Designing an antibody against a phage zinc finger domain

The surface this antibody covers has three parts: a loop from V14 to G20 with the nonpolar P17 and I18, a neighbouring patch of R28, T29, R30 and H39, and a helical face bearing E45, R48 and Q49. It belongs to a DNA-binding phage zinc finger domain-containing protein from Alphaproteobacteria.

Target sequence: MPDFTAHRHPALAVSCPICGEDCGHWCRTRNGRTAGDLHDARQAEADRQFIEQHGYGAAMVHAASGWLVDPRGCARD

Starting antibody Fv: VH: QVQLVQSGAEVKKPGSSVKVSCKVSGGSISSRYYNWVRQAPGQGLEWMGRILPSDGNTNYAQKFQGRVTITADESTSTAYMELSSLRSEDTAVYYCARMEGYGRLGIWGQGTMVTVSS VL: DIQMTQSPSSLSASVGDRVTITCQASQDIDDWLNWYQHKPGKAPNLLISDADDLQTGVPSRFSGSGSGTHFTFTISSLQPEDIATYYCQHFDLDLPSTFGQGTKLEIK

A model of the two together, with the target as the first chain:
Amino acid sequence: MPDFTAHRHPALAVSCPICGEDCGHWCRTRNGRTAGDLHDARQAEADRQFIEQHGYGAAMVHAASGWLVDPRGCARD
Amino acid sequence: QVQLVQSGAEVKKPGSSVKVSCKVSGGSISSRYYNWVRQAPGQGLEWMGRILPSDGNTNYAQKFQGRVTITADESTSTAYMELSSLRSEDTAVYYCARMEGYGRLGIWGQGTMVTVSS
Amino acid sequence: DIQMTQSPSSLSASVGDRVTITCQASQDIDDWLNWYQHKPGKAPNLLISDADDLQTGVPSRFSGSGSGTHFTFTISSLQPEDIATYYCQHFDLDLPSTFGQGTKLEIK
């Protein structure tokens, strides 16, 4: 199970389908250099797995201590 | 270490279907593309299609469009390729391969021989 | 689908010879091309990615070059263990991938 709180960016909890970098490692360009941004496909993958694990009502919260999961993040009646 | 282990050899009659499995060990099948490639006797490698298991997104070679279905089961870490309306020309070794990055097919299964004969 | 045409279809050469195989794409594919070695009874083995990037552990006698529609794969000094069929492969996440028809390499 991915841990979305373990890294400096929540999307690092999953590997990237574009560049193939594993959990915890920033995306790379084709030349092997550090990418400026994480790939959009990696973010989409992280979003899908986050929702599967925590549900649609949960959110990631960026606090001073790091990333946290709020189980009732965006829930509104 | 990620390994791809395929199902065993099959003998099929023309007009039937075959479903080959590719079990991923040593990692999740999520977040990686899985490709299917075949080689008929005396012929070259032939790309059939690929899937991203987490969203089910598939892409097929035009030659196989309408006959091939590639699926994945994340709970069993297994990808599948099903080829229907089999003909003798479909006799081949079928490989699954994991895409490492930027289109590199770096990890391959051992291959599955499918023989189509009357 | 993009067509990949390799030349020659087969090739016979002596140990120590320089071997050259070409691959031509039906449209511009930039440098999105890989080269594979395939020996009987084994799975294909990736040698070169992105037209000219040698994979880790691949001997330096192997090299690749080209971009656009014309690509070249070279073995600078053929060794007995290089008997195999060699394939180019076009990659694009938005388009189907395509292999060339292969070049069977034999040692005289």

Numbering runs sequentially along each chain, and antibody residues are marked VH or VL. All structures and effects here come from computation, and none from experiment. Each variant is made from the best design so far, the parent, and compared with it.

Does the variant with VH S30R, VH Y102T and VL D31E bind more tightly or more loosely than the starting design?

Prediction: Far more loosely, so the parent stays. VH Y102, in CDR-H3, lies against target I18, C19, T29 and R30 and hydrogen bonds to H39 and the backbones of I18 and R28. VL D31 pairs with target R30, while VH S30 only grazes the target. The variant has no reliable pose. Threonine's inability to span the ring's contacts is a plausible cause, though the mutations are not separated.

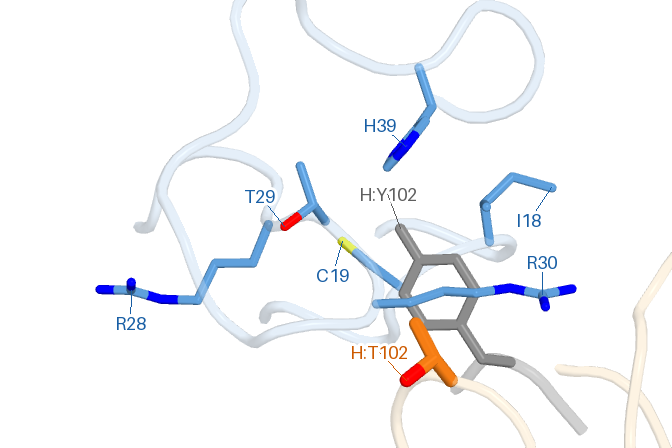
VH Y102T near target I18, C19, R28, T29, R30 and H39, with the old side chain gray, the new one orange and target residues blue. Dashes in these pictures mark polar contacts in a single prediction; the text counts only contacts that most of the models share.

Could you say whether VH S30L with VH R32F is a favourable change?

Prediction: Yes, favourable, and this becomes the parent. In CDR-H1, leucine rests on target Q49, which serine hardly reached. Phenylalanine gives up arginine's salt bridge to target D22 and hydrogen bond to G20, settling against S15 instead. VL D50 also stops packing against target R30. The new packing seems to outweigh these losses, but neither mutation can claim the gain alone.

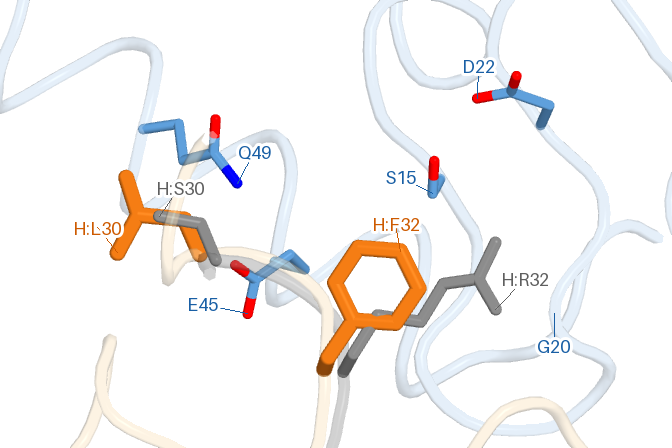
VH R32F and VH S30L with target S15, G20, D22, E45 and Q49.

Good or bad for binding: VL W32A?

Prediction: Very bad, and it is discarded. This CDR-L1 tryptophan lies against target R30, and with alanine no convincing complex forms in the model. An aromatic face suits arginine's flat, charged tip, and a methyl group probably cannot replace it.

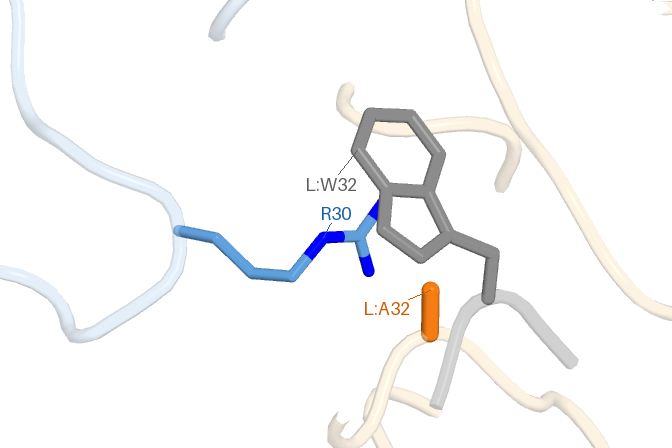
VL W32A beside target R30.

Which way does affinity shift with VH N57D and VL W32A together?

Prediction: Sharply downward, leaving the parent in place. VH N57, in CDR-H2, has no lasting target contact, and the pose is again uncertain. Removing the ring beside target R30 did this much alone, so the result says little about the aspartate.

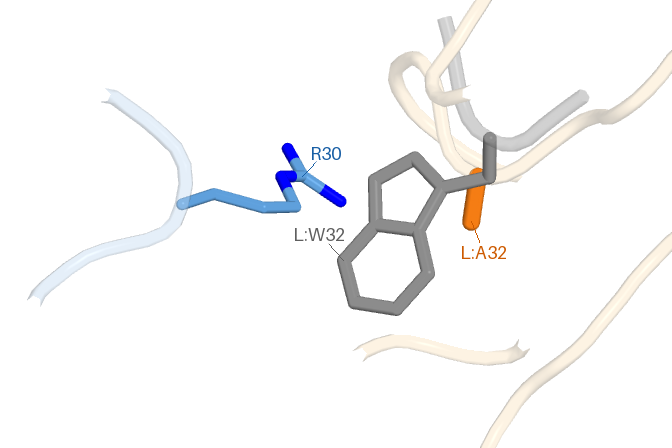
VL W32A, from the double mutant, with target R30.

Do VH L30W and VH E100V help or harm binding?

Prediction: They harm it greatly and are dropped. VH L30 sits on target Q49, and VH E100 in CDR-H3 brushes C19 and G20. No dependable pose emerges. Tryptophan may be too bulky, or the branched valine may disturb its loop.

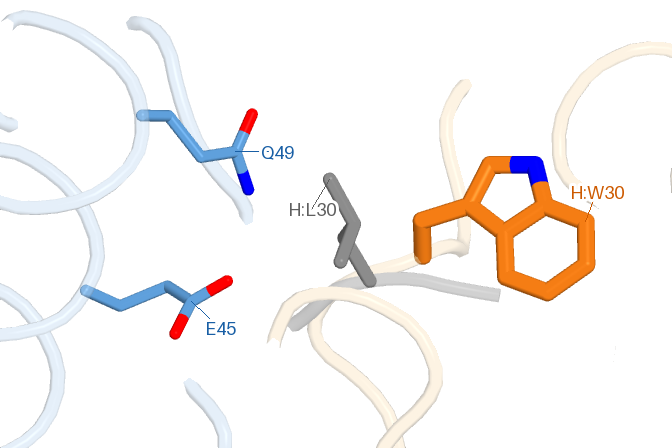
VH L30W with target E45 and Q49.

Does the VL W32Y variant bind more tightly or more loosely than the parent?

Prediction: More tightly, making it the new parent. Tyrosine lies against target R30 just as tryptophan did, so the contacts do not explain the gain. Set beside the alanine result, it suggests that an aromatic ring matters here and the smaller one fits better.

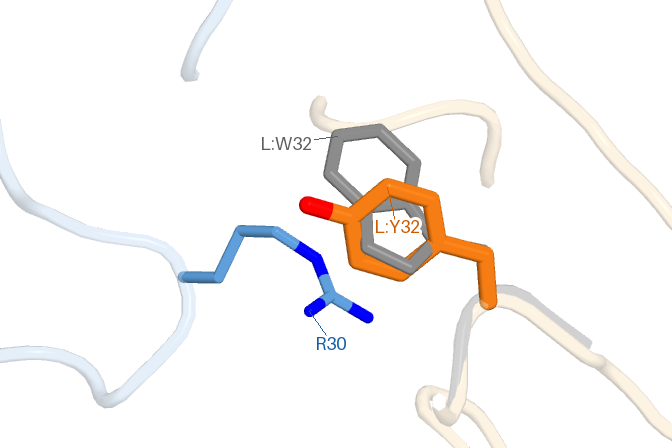
VL W32Y next to target R30.

Is VL L93I a favourable change?

Prediction: It is about neutral, so leucine stays. Both of these greasy side chains reach from CDR-L3 to target I18. Elsewhere, VL D31 loses its salt bridge and backbone hydrogen bond to target R30, at little apparent cost.

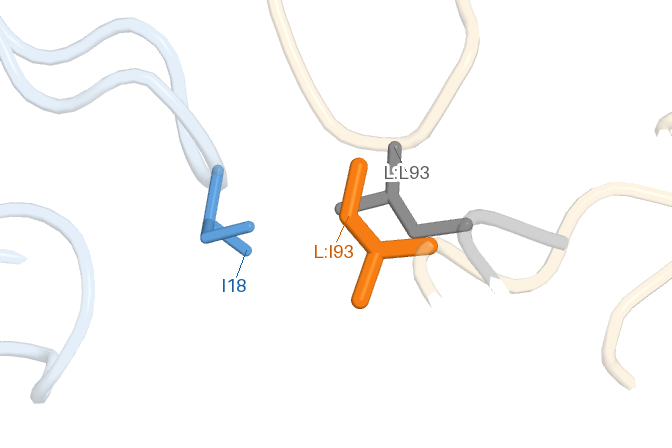
VL L93I beside target I18.

Good or bad for binding: VH S31R with VH G101H?

Prediction: Very bad, and neither is kept. VH S31 nestles against target S15 and E45, hydrogen bonding to Q49 and, through backbone, to E45. VH G101 skims target I18 to G20. The variant cannot be placed with confidence, perhaps because both mutations put large side chains where there is little room.

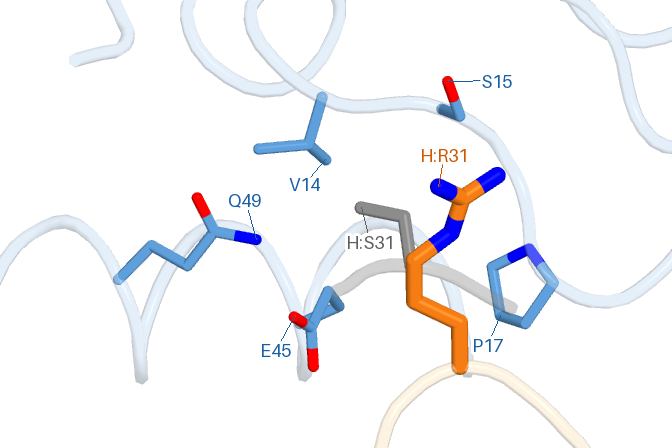
VH S31R among target V14, S15, P17, E45 and Q49.

In which direction do VH L30S and VH S31R move affinity?

Prediction: Steeply downward, so the parent stands. The pair removes leucine's contact with target Q49 and replaces the snug serine, and the pose becomes unreliable. The starting design tolerated VH S30, so suspicion falls more on arginine, despite the opposite charge of nearby target E45.

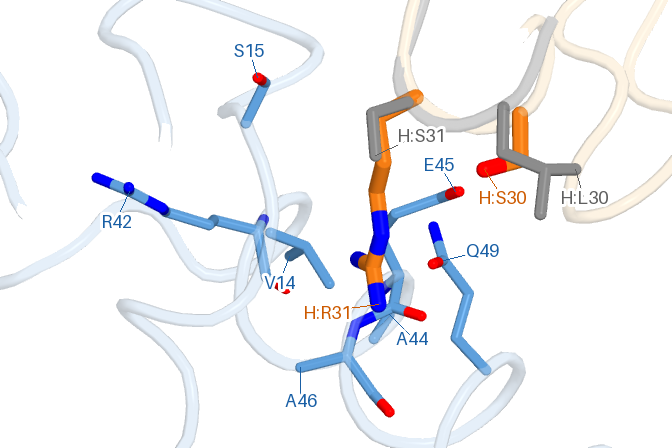
VH S31R and VH L30S laid onto the parent's pose, near target S15, E45 and Q49.

Tell me plainly whether VH N57D, VL F91T and VL D92W help or harm binding.

Prediction: They help, and all three pass into the new parent. In CDR-L3, VL F91 had no stable contact, whereas threonine hydrogen bonds to target R30 through both side chain and backbone. VL D31 meanwhile lets go of that arginine. Neither VH position 57 nor VL position 92 holds the target before or after. Threonine offers the visible explanation, but it is not tested alone.

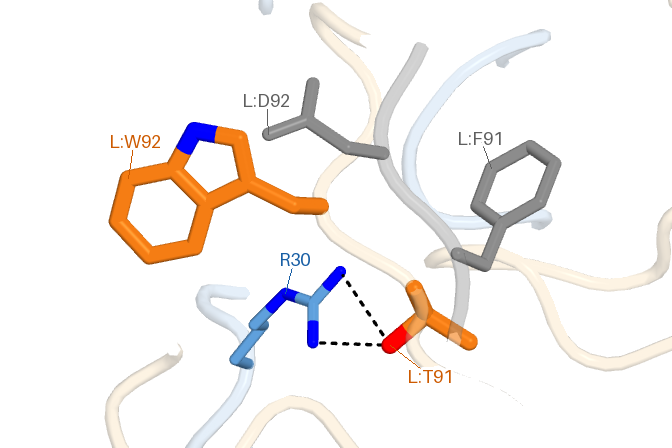
VL F91T and VL D92W with target R30.

Does the variant with VH R104L, VL D31S and VL Y32P bind more tightly or more loosely?

Prediction: More loosely, so it is set aside. Proline scarcely reaches target R30, where tyrosine packed, and VL D50 and VL T91 lose their bonds to it too. VH position 104 loses a faint touch on target C19, and VL position 31 remains out of contact. The ring may help hold the arginine for its other partners.

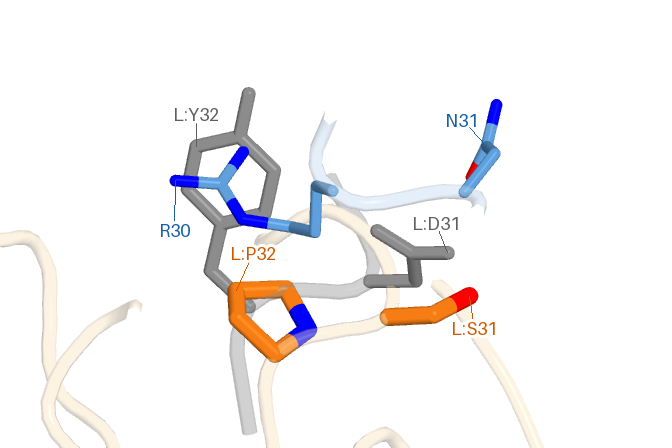
VL Y32P and VL D31S near target R30 and N31.

Would you call VH L30Y with VH Y102R favourable?

Prediction: No, strongly unfavourable, and the parent is kept. The leucine on target Q49 goes, as does the tyrosine linking target I18, C19, R28 to R30 and H39, and no trustworthy pose remains. An arginine among target R28 and R30 may be repelled, although the other mutation could contribute.

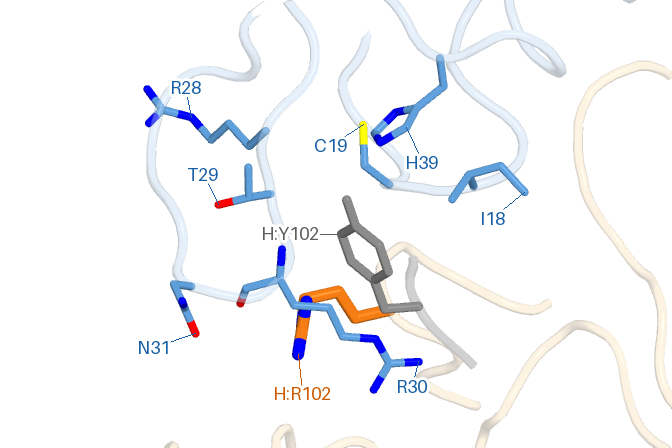
VH Y102R laid onto the parent's pose, among target I18, C19, R28 to N31 and H39.

Good or bad for binding: VH S31Y with VH D55E?

Prediction: Very bad, so both are dropped. VH D55 in CDR-H2 forms a salt bridge with target R48, and glutamate keeps the charge but lengthens the reach. The model finds no firm placement. As with arginine, a large residue replacing VH S31 may crowd target S15 and E45, though it is never the only change.

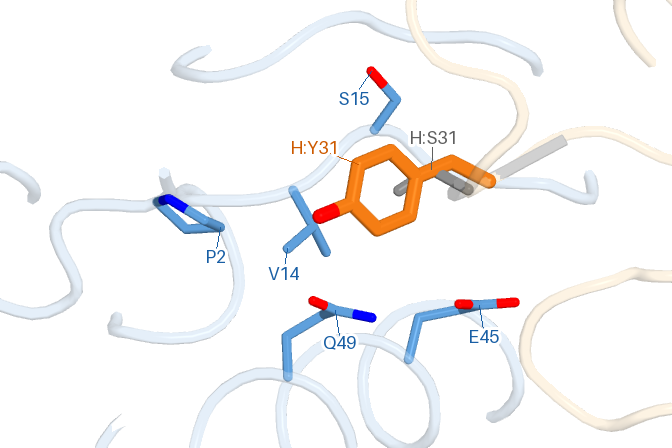
VH S31Y with target P2, V14, S15, E45 and Q49.

Which way does VH Y33E shift affinity?

Prediction: Far downward, and tyrosine stays. Its ring, in CDR-H1, rests on target P17, while glutamate yields no credible pose. Proline packs well against aromatic faces and offers nothing to offset a buried charge, which probably explains the loss.

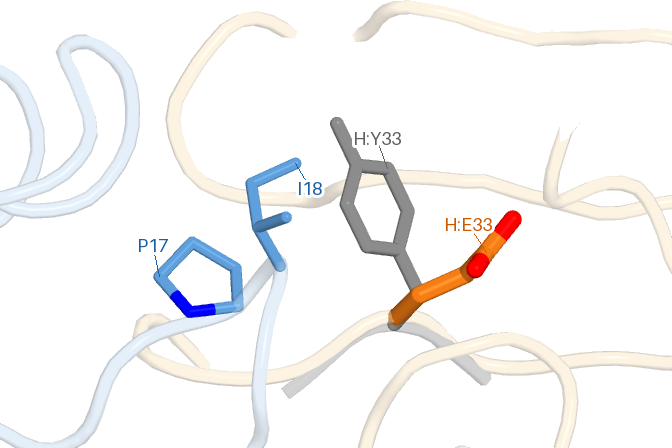
VH Y33E near target P17 and I18.

Does VH Y33L help or harm binding?

Prediction: It harms it, though less than glutamate, and is not kept. The complex holds, but leucine only grazes target P17. Being nonpolar is apparently not enough without the ring's reach and flat shape.

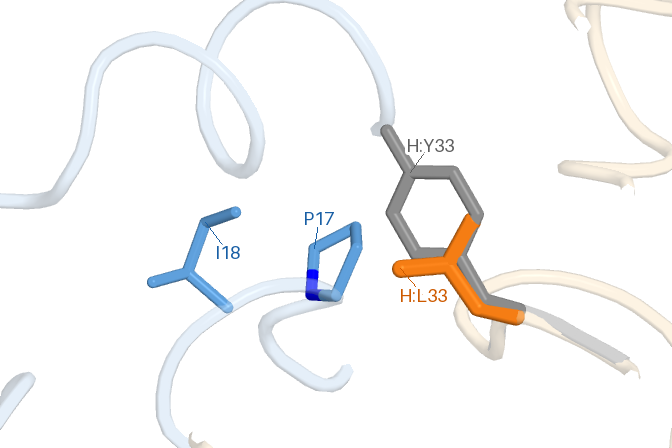
VH Y33L beside target P17 and I18.

Is binding tighter or looser with VH L52R, VL D50E and VL T91G?

Prediction: Much looser, so the parent remains. VH L52 in CDR-H2 also covers target P17, while VL D50 in CDR-L2 and VL T91 secure target R30. The variant puts a charge by the proline, lengthens the acid and removes a hydroxyl. Any of these could underlie its ill-defined pose.

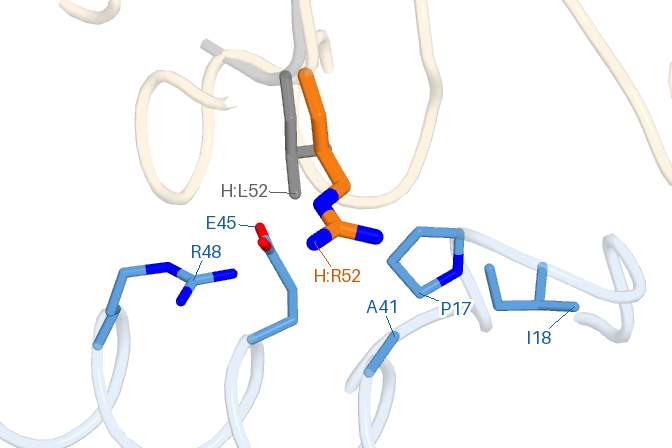
VH L52R laid onto the parent's pose, with target P17, I18, A41, E45 and R48.

Could you say whether VH L30S, VH L52A and VL Y32W are favourable together?

Prediction: No, markedly unfavourable, and none is retained. These positions contact target Q49, P17 and R30 respectively, and the variant lacks a secure pose. Two mutations restore starting residues, undoing parts of earlier gains. The alanine is new and may leave a gap over the proline.

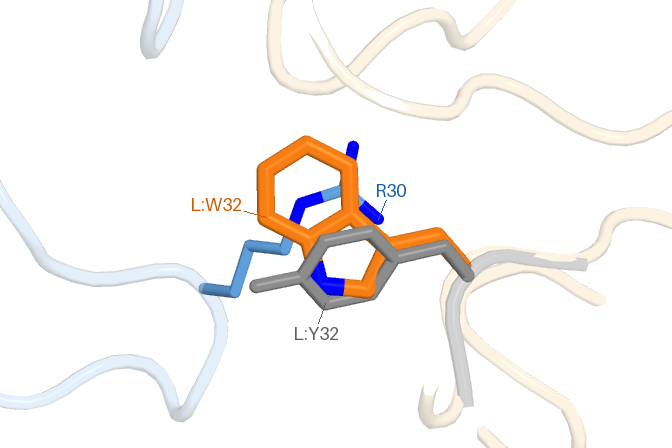
VL Y32W laid onto the parent's pose, beside target R30.

Good or bad for binding: VH Y33F with VL D31N?

Prediction: Neither, so the parent is unchanged. Phenylalanine covers target P17 as tyrosine does, and VL position 31 makes no persistent contact either way. The ring at VH position 33 seems to matter more than its hydroxyl.

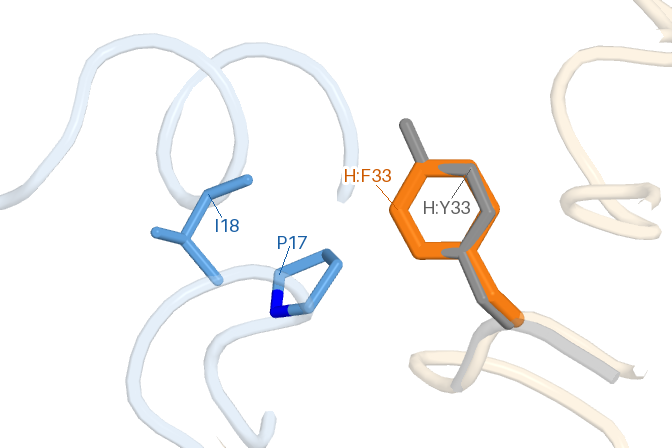
VH Y33F with target P17 and I18.

The best design overall carries VH S30L, R32F and N57D with VL W32Y, F91T and D92W. It is predicted to bind far better than the start, with moderate confidence in the modelled interface.

Final sequence: VH: QVQLVQSGAEVKKPGSSVKVSCKVSGGSILSFYYNWVRQAPGQGLEWMGRILPSDGDTNYAQKFQGRVTITADESTSTAYMELSSLRSEDTAVYYCARMEGYGRLGIWGQGTMVTVSS VL: DIQMTQSPSSLSASVGDRVTITCQASQDIDDYLNWYQHKPGKAPNLLISDADDLQTGVPSRFSGSGSGTHFTFTISSLQPEDIATYYCQHTWLDLPSTFGQGTKLEIK

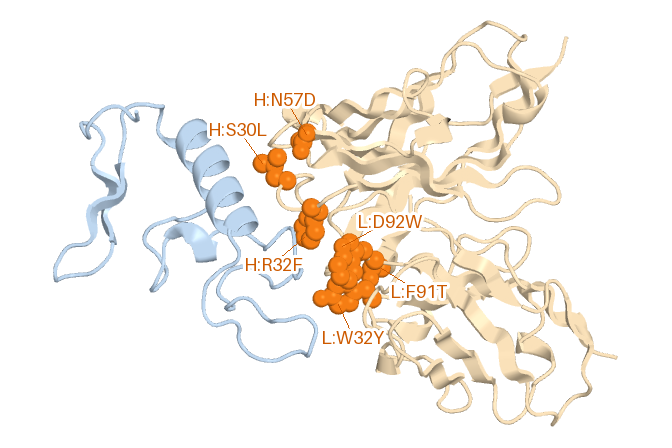
The whole final complex, with the target pale blue, the antibody pale orange and side chains that differ from the start as orange spheres.

What does this target want? Around target R30, the predictions favour a ring at VL 32, preferably tyrosine, alongside the acid VL D50 and the hydrogen bonding VL T91. Over target P17 they favour tyrosine or phenylalanine at VH 33, accompanied by VH L52, while target I18 accepts leucine or isoleucine at VL 93. VH Y102 joins these two patches. Toward target S15 and the helix, the favoured arrangement is a small VH S31 between the nonpolar VH L30 and F32, with VH S54 bonding to E45 and R48 and VH D55 pairing with R48.

The predictions most clearly discourage alanine at VL 32 and glutamate or leucine at VH 33. On evidence from combined mutations only, they also argue against bulk at VH 31 and against replacing VH L52 or VH Y102.